Client: The target is YukD from Acetatifactor: MAANKAIITLNLVSMGISHDLEVPLDISANELCAALFQRYMPDRDSDVQQYYLKSERPIALLRGERTLREYGLRDGSVINITR

The starting nanobody, numbered sequentially, is: QVQLQESGGGLVQAGGSLRLSCAASGNPLSNYNVGWYRQAPGKERELVASIGTDGKEDYADSVKGRFTISRDNAKNTVYLQMNSLKPEDTAVYYCAAWRSRKVSVPYGIKLREFYWGQGTQVTVSS

Computed backbone of the complex, before any changes:
């Protein structure tokens, strides 16, 4: 299995910060969202607040049960948390 | 988390000096590698100086002998002393802080903490 992980950049546009992430490509977009929103939006009310992940390289809205591999994320991809 | 705020930028004549400061809040900078990056209009952001948690300094060839990075853990601040400034040093200068060790979060995701400041403009007139 040549590429089961990727190194991507997380930008938090509203905060002006970024982090490097090593992500397993076989997790779902929902799992990635859950992990990131829990860490960076800890006091959110998930029934009221709406956050989502957008990627670059490729451009996509990351949600649902599709895996990061299926979305085409790879080394050098960028993701952003936005409202 | 760490919040970084740069200061000390401005307009200076060629040959002059400036000292940039990067003040941190949230966590001690002693736990982080810290670096100064710069970005001129139309160019990619480049690392110009860094100082490790062990105190090891590293410099881009273009600034060696002119710039000195230093750390004051008591003030939670990192400095960039810039001497013998040239017009090509004109750029927005950004402070960054990062750990070498990754942090594990759910689902096998690992992250390297990497924080940026807002940037401070340095303009060197000829």
């Amino acid at each position: 299995m040549a590429a089961n992980k990727a190194i991507i950049t997380l930008n938090l546009v509203s905060m002006g910060i970024s982090h490097d992430l090593e992500v397993p490509l076989d997790i779902s977009a929902n799992e990635l969202c859950a992990a990131l929103f829990q860490r960076y939006m800890p006091d959110r009310d998930s029934d009221v607040q709406q956050y989502y992940l957008k990627s670059e390289r490729p451009i996509a809205l990351l949600r649902g049960e599709r895996t990061l591999r299926e979305y085409g994320l790879r080394d050098g991809s960028v993701i952003n948390i936005t409202r | 988390q760490v919040q970084l705020q740069e200061s000390g930028g401005g307009l200076v004549q060629a040959g002059g000096s400036l000292r940039l400061s990067c003040a941190a809040s949230g966590n001690p900078l002693s736990n982080y590698n810290v670096g100064w990056y710069r970005q001129a209009p139309g160019k990619e952001r480049e690392l110009v100086a860094s100082i490790g948690t062990d105190g090891k300094e590293d410099y881009a060839d273009s600034v060696k002998g002119r710039f000195t990075i230093s750390r004051d853990n008591a003030k939670n601040t990192v400095y960039l002393q810039m001497n013998s400034l040239k017009p090509e040093d004109t750029a927005v200068y950004y402070c960054a802080a990062w750990r070498s060790r990754k942090v594990s979060v759910p689902y096998g995701i690992k992250l390297r903490e990497f924080y940026w400041g807002q940037g401070t403009q340095v303009t060197v007139s000829s």

Consultant: All structures and outcomes here are computed predictions, not laboratory measurements.

Client: The first trial puts K102R and Y107R into the binder's CDR3. K102 forms a salt bridge with target E22, and Y107 rests against target I27 and E31. What happens?

Consultant: The pair underperforms the starting template in silico, with no reliable binding pose. Arginine may be a poor substitute for a ring against hydrophobic I27, though either mutation could be responsible.

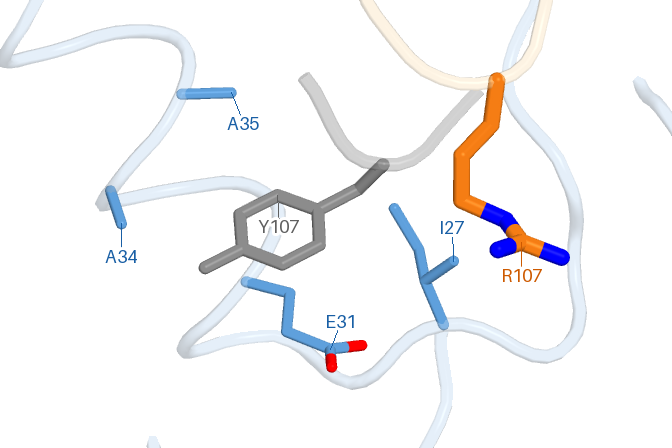
Y107R overlaid on the template's pose near target I27 and E31, with the old side chain gray, the new one orange and target residues blue. These views use one predicted model apiece and draw its polar contacts as dashes; some don't hold up in repeat predictions, and the text doesn't count them.

Client: What about V105F and Y115R? V105 grazes target R39, while Y115 lies against target H19.

Consultant: This scores below the template, and its placement is uncertain. Added bulk at 105 or the lost ring at 115 might be the cause.

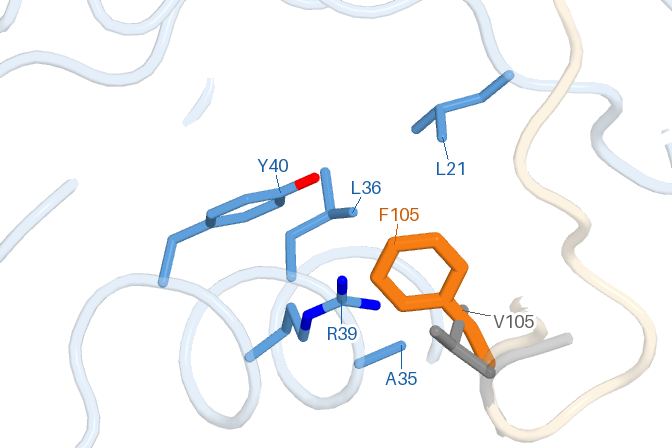
V105F near target A35, L36 and R39.

Client: Suppose V105F comes with Y107F and L111Y, where L111 touches target L21?

Consultant: Binding is predicted to weaken, again without a dependable pose. Both variants with F105 fall behind, but neither isolates it.

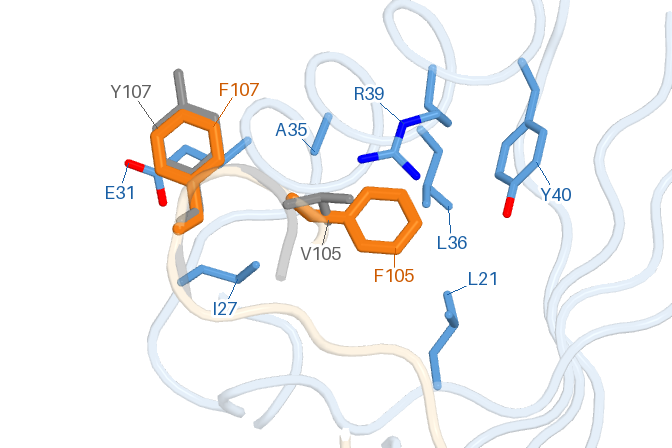
Y107F and V105F near target I27, E31 and R39.

Client: And K110P with L111F? Binder K110 hydrogen-bonds to target E22, backbone to backbone.

Consultant: It underperforms in silico, and the model cannot place it confidently. Proline has no amide hydrogen, so it could disrupt pairing with the target's strand.

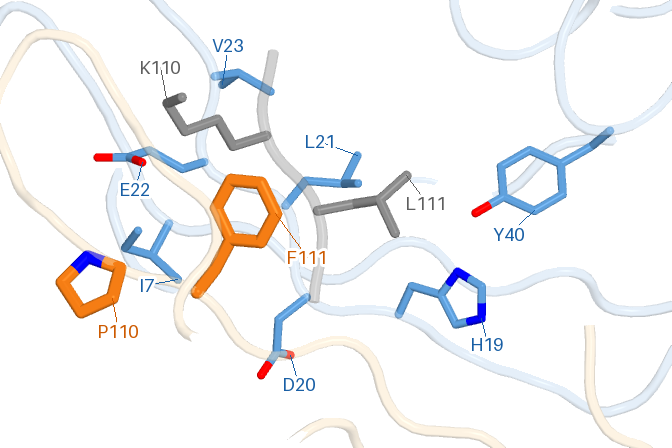
L111F and K110P overlaid on the template's pose near target L21 and E22.

Client: Next are V103D, G108L and F114D. On the target, V103 contacts R39, G108 skims E22 and P24, and F114 brushes S18 and H19.

Consultant: These score far below the template, with no trustworthy pose. D114 might be repelled by target D20, or the loop may need glycine's flexibility at 108.

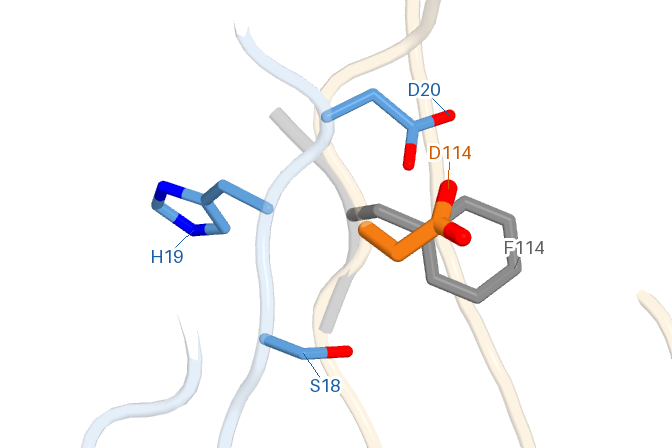
F114D overlaid on the template's pose near target S18, H19 and D20.

Client: How do S104N and L111I fare? S104 has no lasting target contact, and L111 sits against target L21.

Consultant: They outperform the template in silico and are carried forward. N104 stays off the target, while I111 touches target H19, L21 and Y40. Branching near the backbone favors an extended strand, which may suit this site.

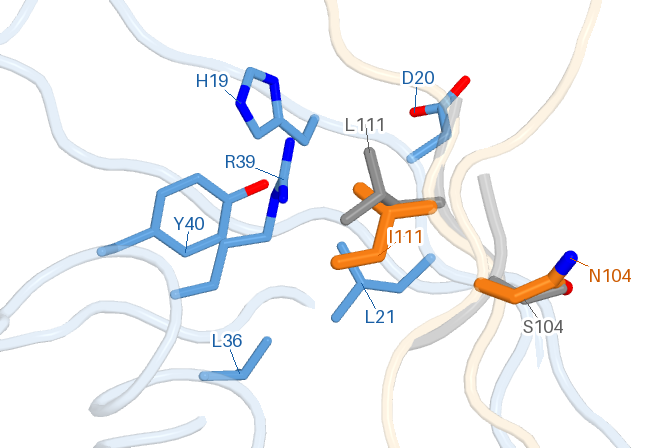
L111I and S104N, shown with target H19, L21 and Y40.

Client: Then R99P and R112I? R99 makes no stable target contact, and R112 pairs its backbone with target D20.

Consultant: Predicted binding strengthens, so this becomes the template. I112 keeps the pairing, and binder W116 gains a hydrogen bond to the backbone of target S18. P99 makes no steady contact but might stiffen the loop, while isoleucine may favor the strand shape.

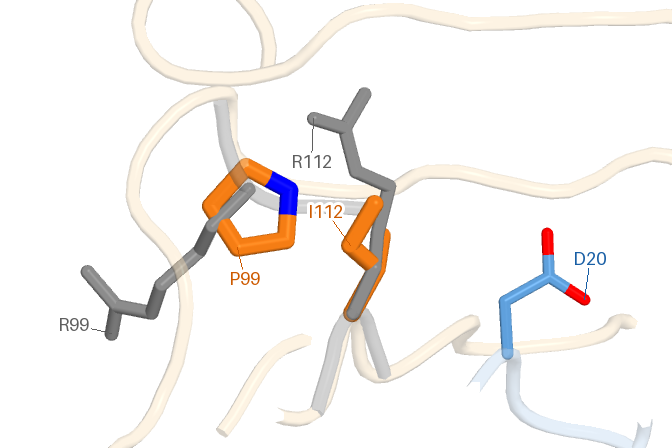
R112I and R99P, shown with target D20.

Client: What of I112P and E113F? I112 holds that backbone bond. E113 forms a salt bridge with target R39, hydrogen-bonds to Y40 and lies against H19 and Y40.

Consultant: The variant underperforms badly in silico and has no convincing pose. Proline probably interrupts the strand pairing, and phenylalanine cannot replace glutamate's polar bonds.

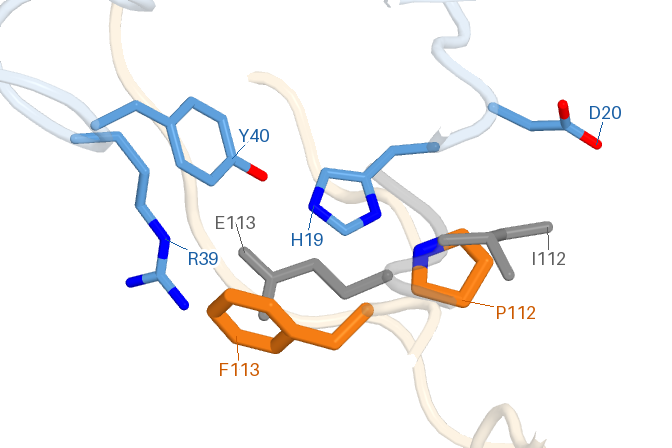
E113F and I112P overlaid on the template's pose near target D20, R39 and Y40.

Client: Now I109V and F114K. I109 touches target V23, I27 and L32. F114 rests on target D20, with its backbone bonded to H19.

Consultant: This scores above the template and replaces it. V109 keeps V23 and L32, while K114 retains the backbone bond and adds a salt bridge with D20, a plausible source of the gain. Binder framework residue E44 also forms a salt bridge with target R57, though near the like-charged E56.

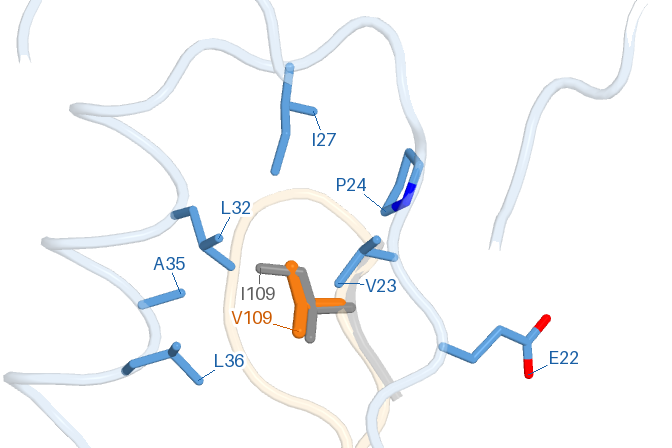
I109V near target V23, I27 and L32.

Client: What about K102L and Y107H? K102 still bridges to target E22, and Y107 covers target I27 and E31.

Consultant: Together they are predicted to weaken binding. H107 keeps both contacts, but L102 loses touch with the target and binder E44 loses its bridge. The missing charge pairs are the likelier explanation.

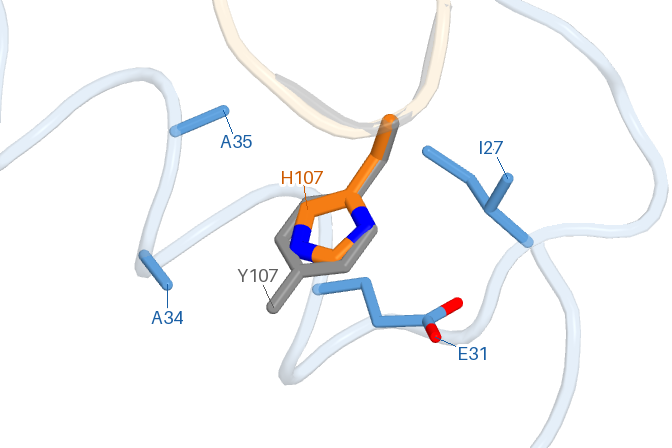
Y107H near target I27 and E31.

Client: And V103A with I112V? V103 leans on target R39, and I112 both touches and backbone-pairs with target D20.

Consultant: That lands far below the template's score. A103 hardly reaches R39, V112 keeps only the backbone bond, and binder E44 and W116 lose their bonds to the target. Trimming both side chains may loosen the loop's fit.

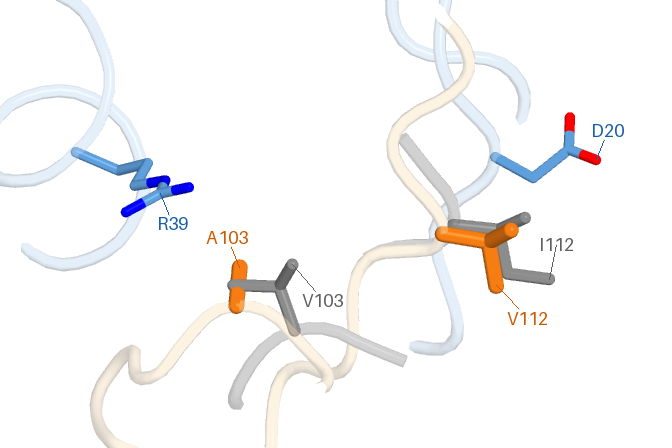
I112V and V103A near target D20 and R39.

Client: How about V109L and K110V? V109 sits on target V23 and L32, and K110 backbone-pairs with target E22.

Consultant: Predicted binding weakens sharply. L109 additionally reaches target L21, A35 and L36, and V110 keeps the pairing, but the salt bridges from binder K102 and E44 disappear. Leucine may shift the loop, or losing lysine near acidic E22 may hurt.

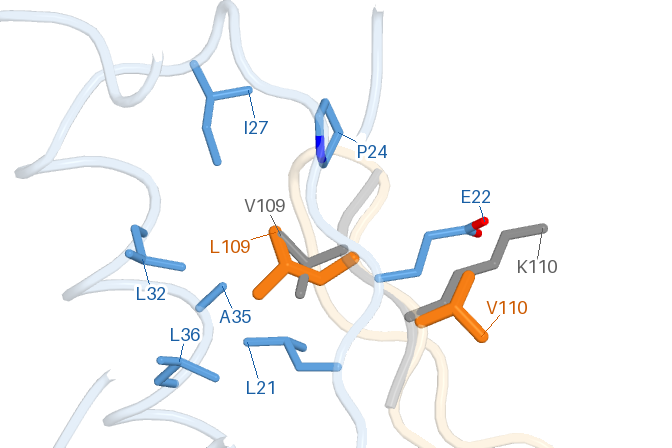
V109L and K110V near target L21, E22 and L32.

Client: Another trial combines G52T in CDR2 with Y107H and E113P. G52 has no steady target contact, Y107 meets target I27 and E31, and E113 engages target H19, R39 and Y40.

Consultant: It underperforms by a wide margin in silico, with its pose unresolved. Losing E113's bonds is a likely cause, since both variants that replace it fall far behind, though neither changes it alone.

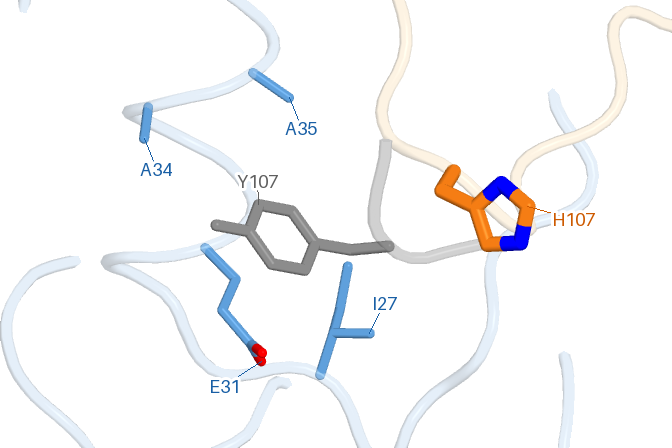
Y107H near target I27, E31 and A35.

Client: What do K110R and I112F do? The old residues pair with the backbone at target E22 and D20, respectively.

Consultant: They score below the template. Both pairings survive, and F112 spreads over target D20, L21 and E22. R110 forms a salt bridge with E22 but sits near positive target K5, while binder K102 and E44 lose their bridges. Arginine may simply displace K102.

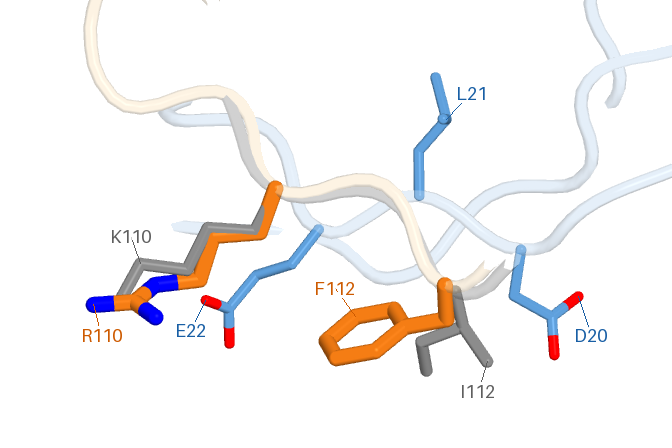
I112F and K110R near target D20, L21 and E22.

Client: And R101Y, Y107H and I111V? R101 has no consistent target contact, Y107 touches target I27 and E31, and I111 touches target H19, L21 and Y40.

Consultant: The trio outperforms the template in silico and is kept. Y101 stays off the target, H107 preserves both contacts, and V111 keeps H19 and L21. Binder P106 loses its contact with target Q38. The contacts do not explain the gain.

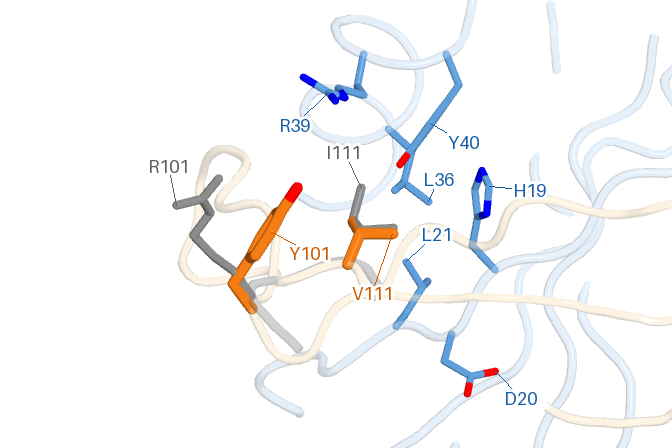
I111V and R101Y, shown with target H19, L21 and Y40.

Client: What about N31T in CDR1 with V103E? N31 has no stable target contact, and V103 now only grazes target R39.

Consultant: Binding is predicted to weaken greatly. T31 remains off the target. E103 gains a salt bridge with R39, but binder I112 and E113 lose their packing against target D20 and Y40, respectively. A second acid at R39 may disturb E113's fit.

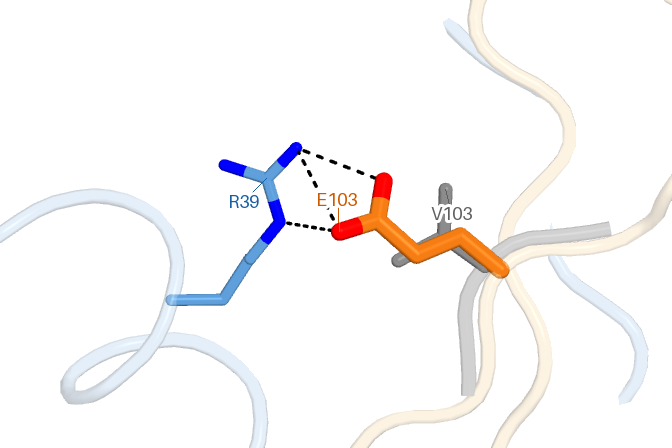
V103E beside target R39.

Client: Which design comes out best, and what does this target want?

Consultant: The best carries R99P, R101Y, S104N, Y107H, I109V, L111V, R112I and F114K. It scores far above the start, with a confidently predicted interface: QVQLQESGGGLVQAGGSLRLSCAASGNPLSNYNVGWYRQAPGKERELVASIGTDGKEDYADSVKGRFTISRDNAKNTVYLQMNSLKPEDTAVYYCAAWPSYKVNVPHGVKVIEKYWGQGTQVTVSS

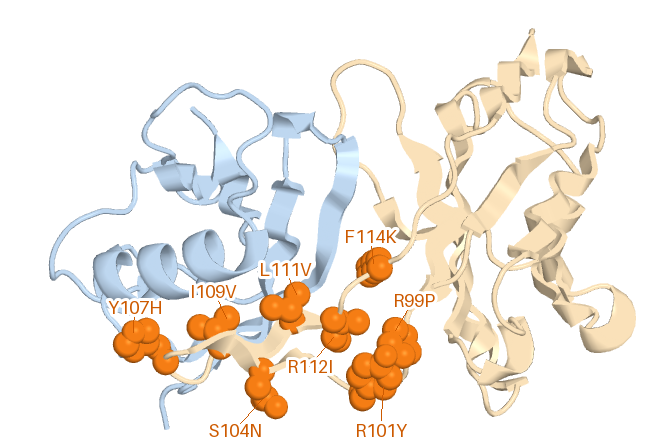
The final complex, with the target pale blue, the binder pale orange and side chains that differ from the start as orange spheres.

The predictions favor a CDR3 running along the target's strand, with backbone bonds from binder 110, 112, 114 and 116 to target E22, D20, H19 and S18. They prefer compact, branched hydrophobic side chains: valine at 109 against target V23 and L32, valine at 111 against H19 and L21, and isoleucine at 112 over D20. A tyrosine or histidine ring at 107 covers target I27 and E31.

Complementary charges complete the modelled interface: binder K102 with target E22, K114 with D20, E113 with R39, and E44 with R57.

Since mutations always come in groups, the cautions are tentative. The predictions disfavor proline at 110, 112 or 113, aromatic bulk at 105, 111 or 112, an acid at 103, and extra contacts that come at the cost of established ones.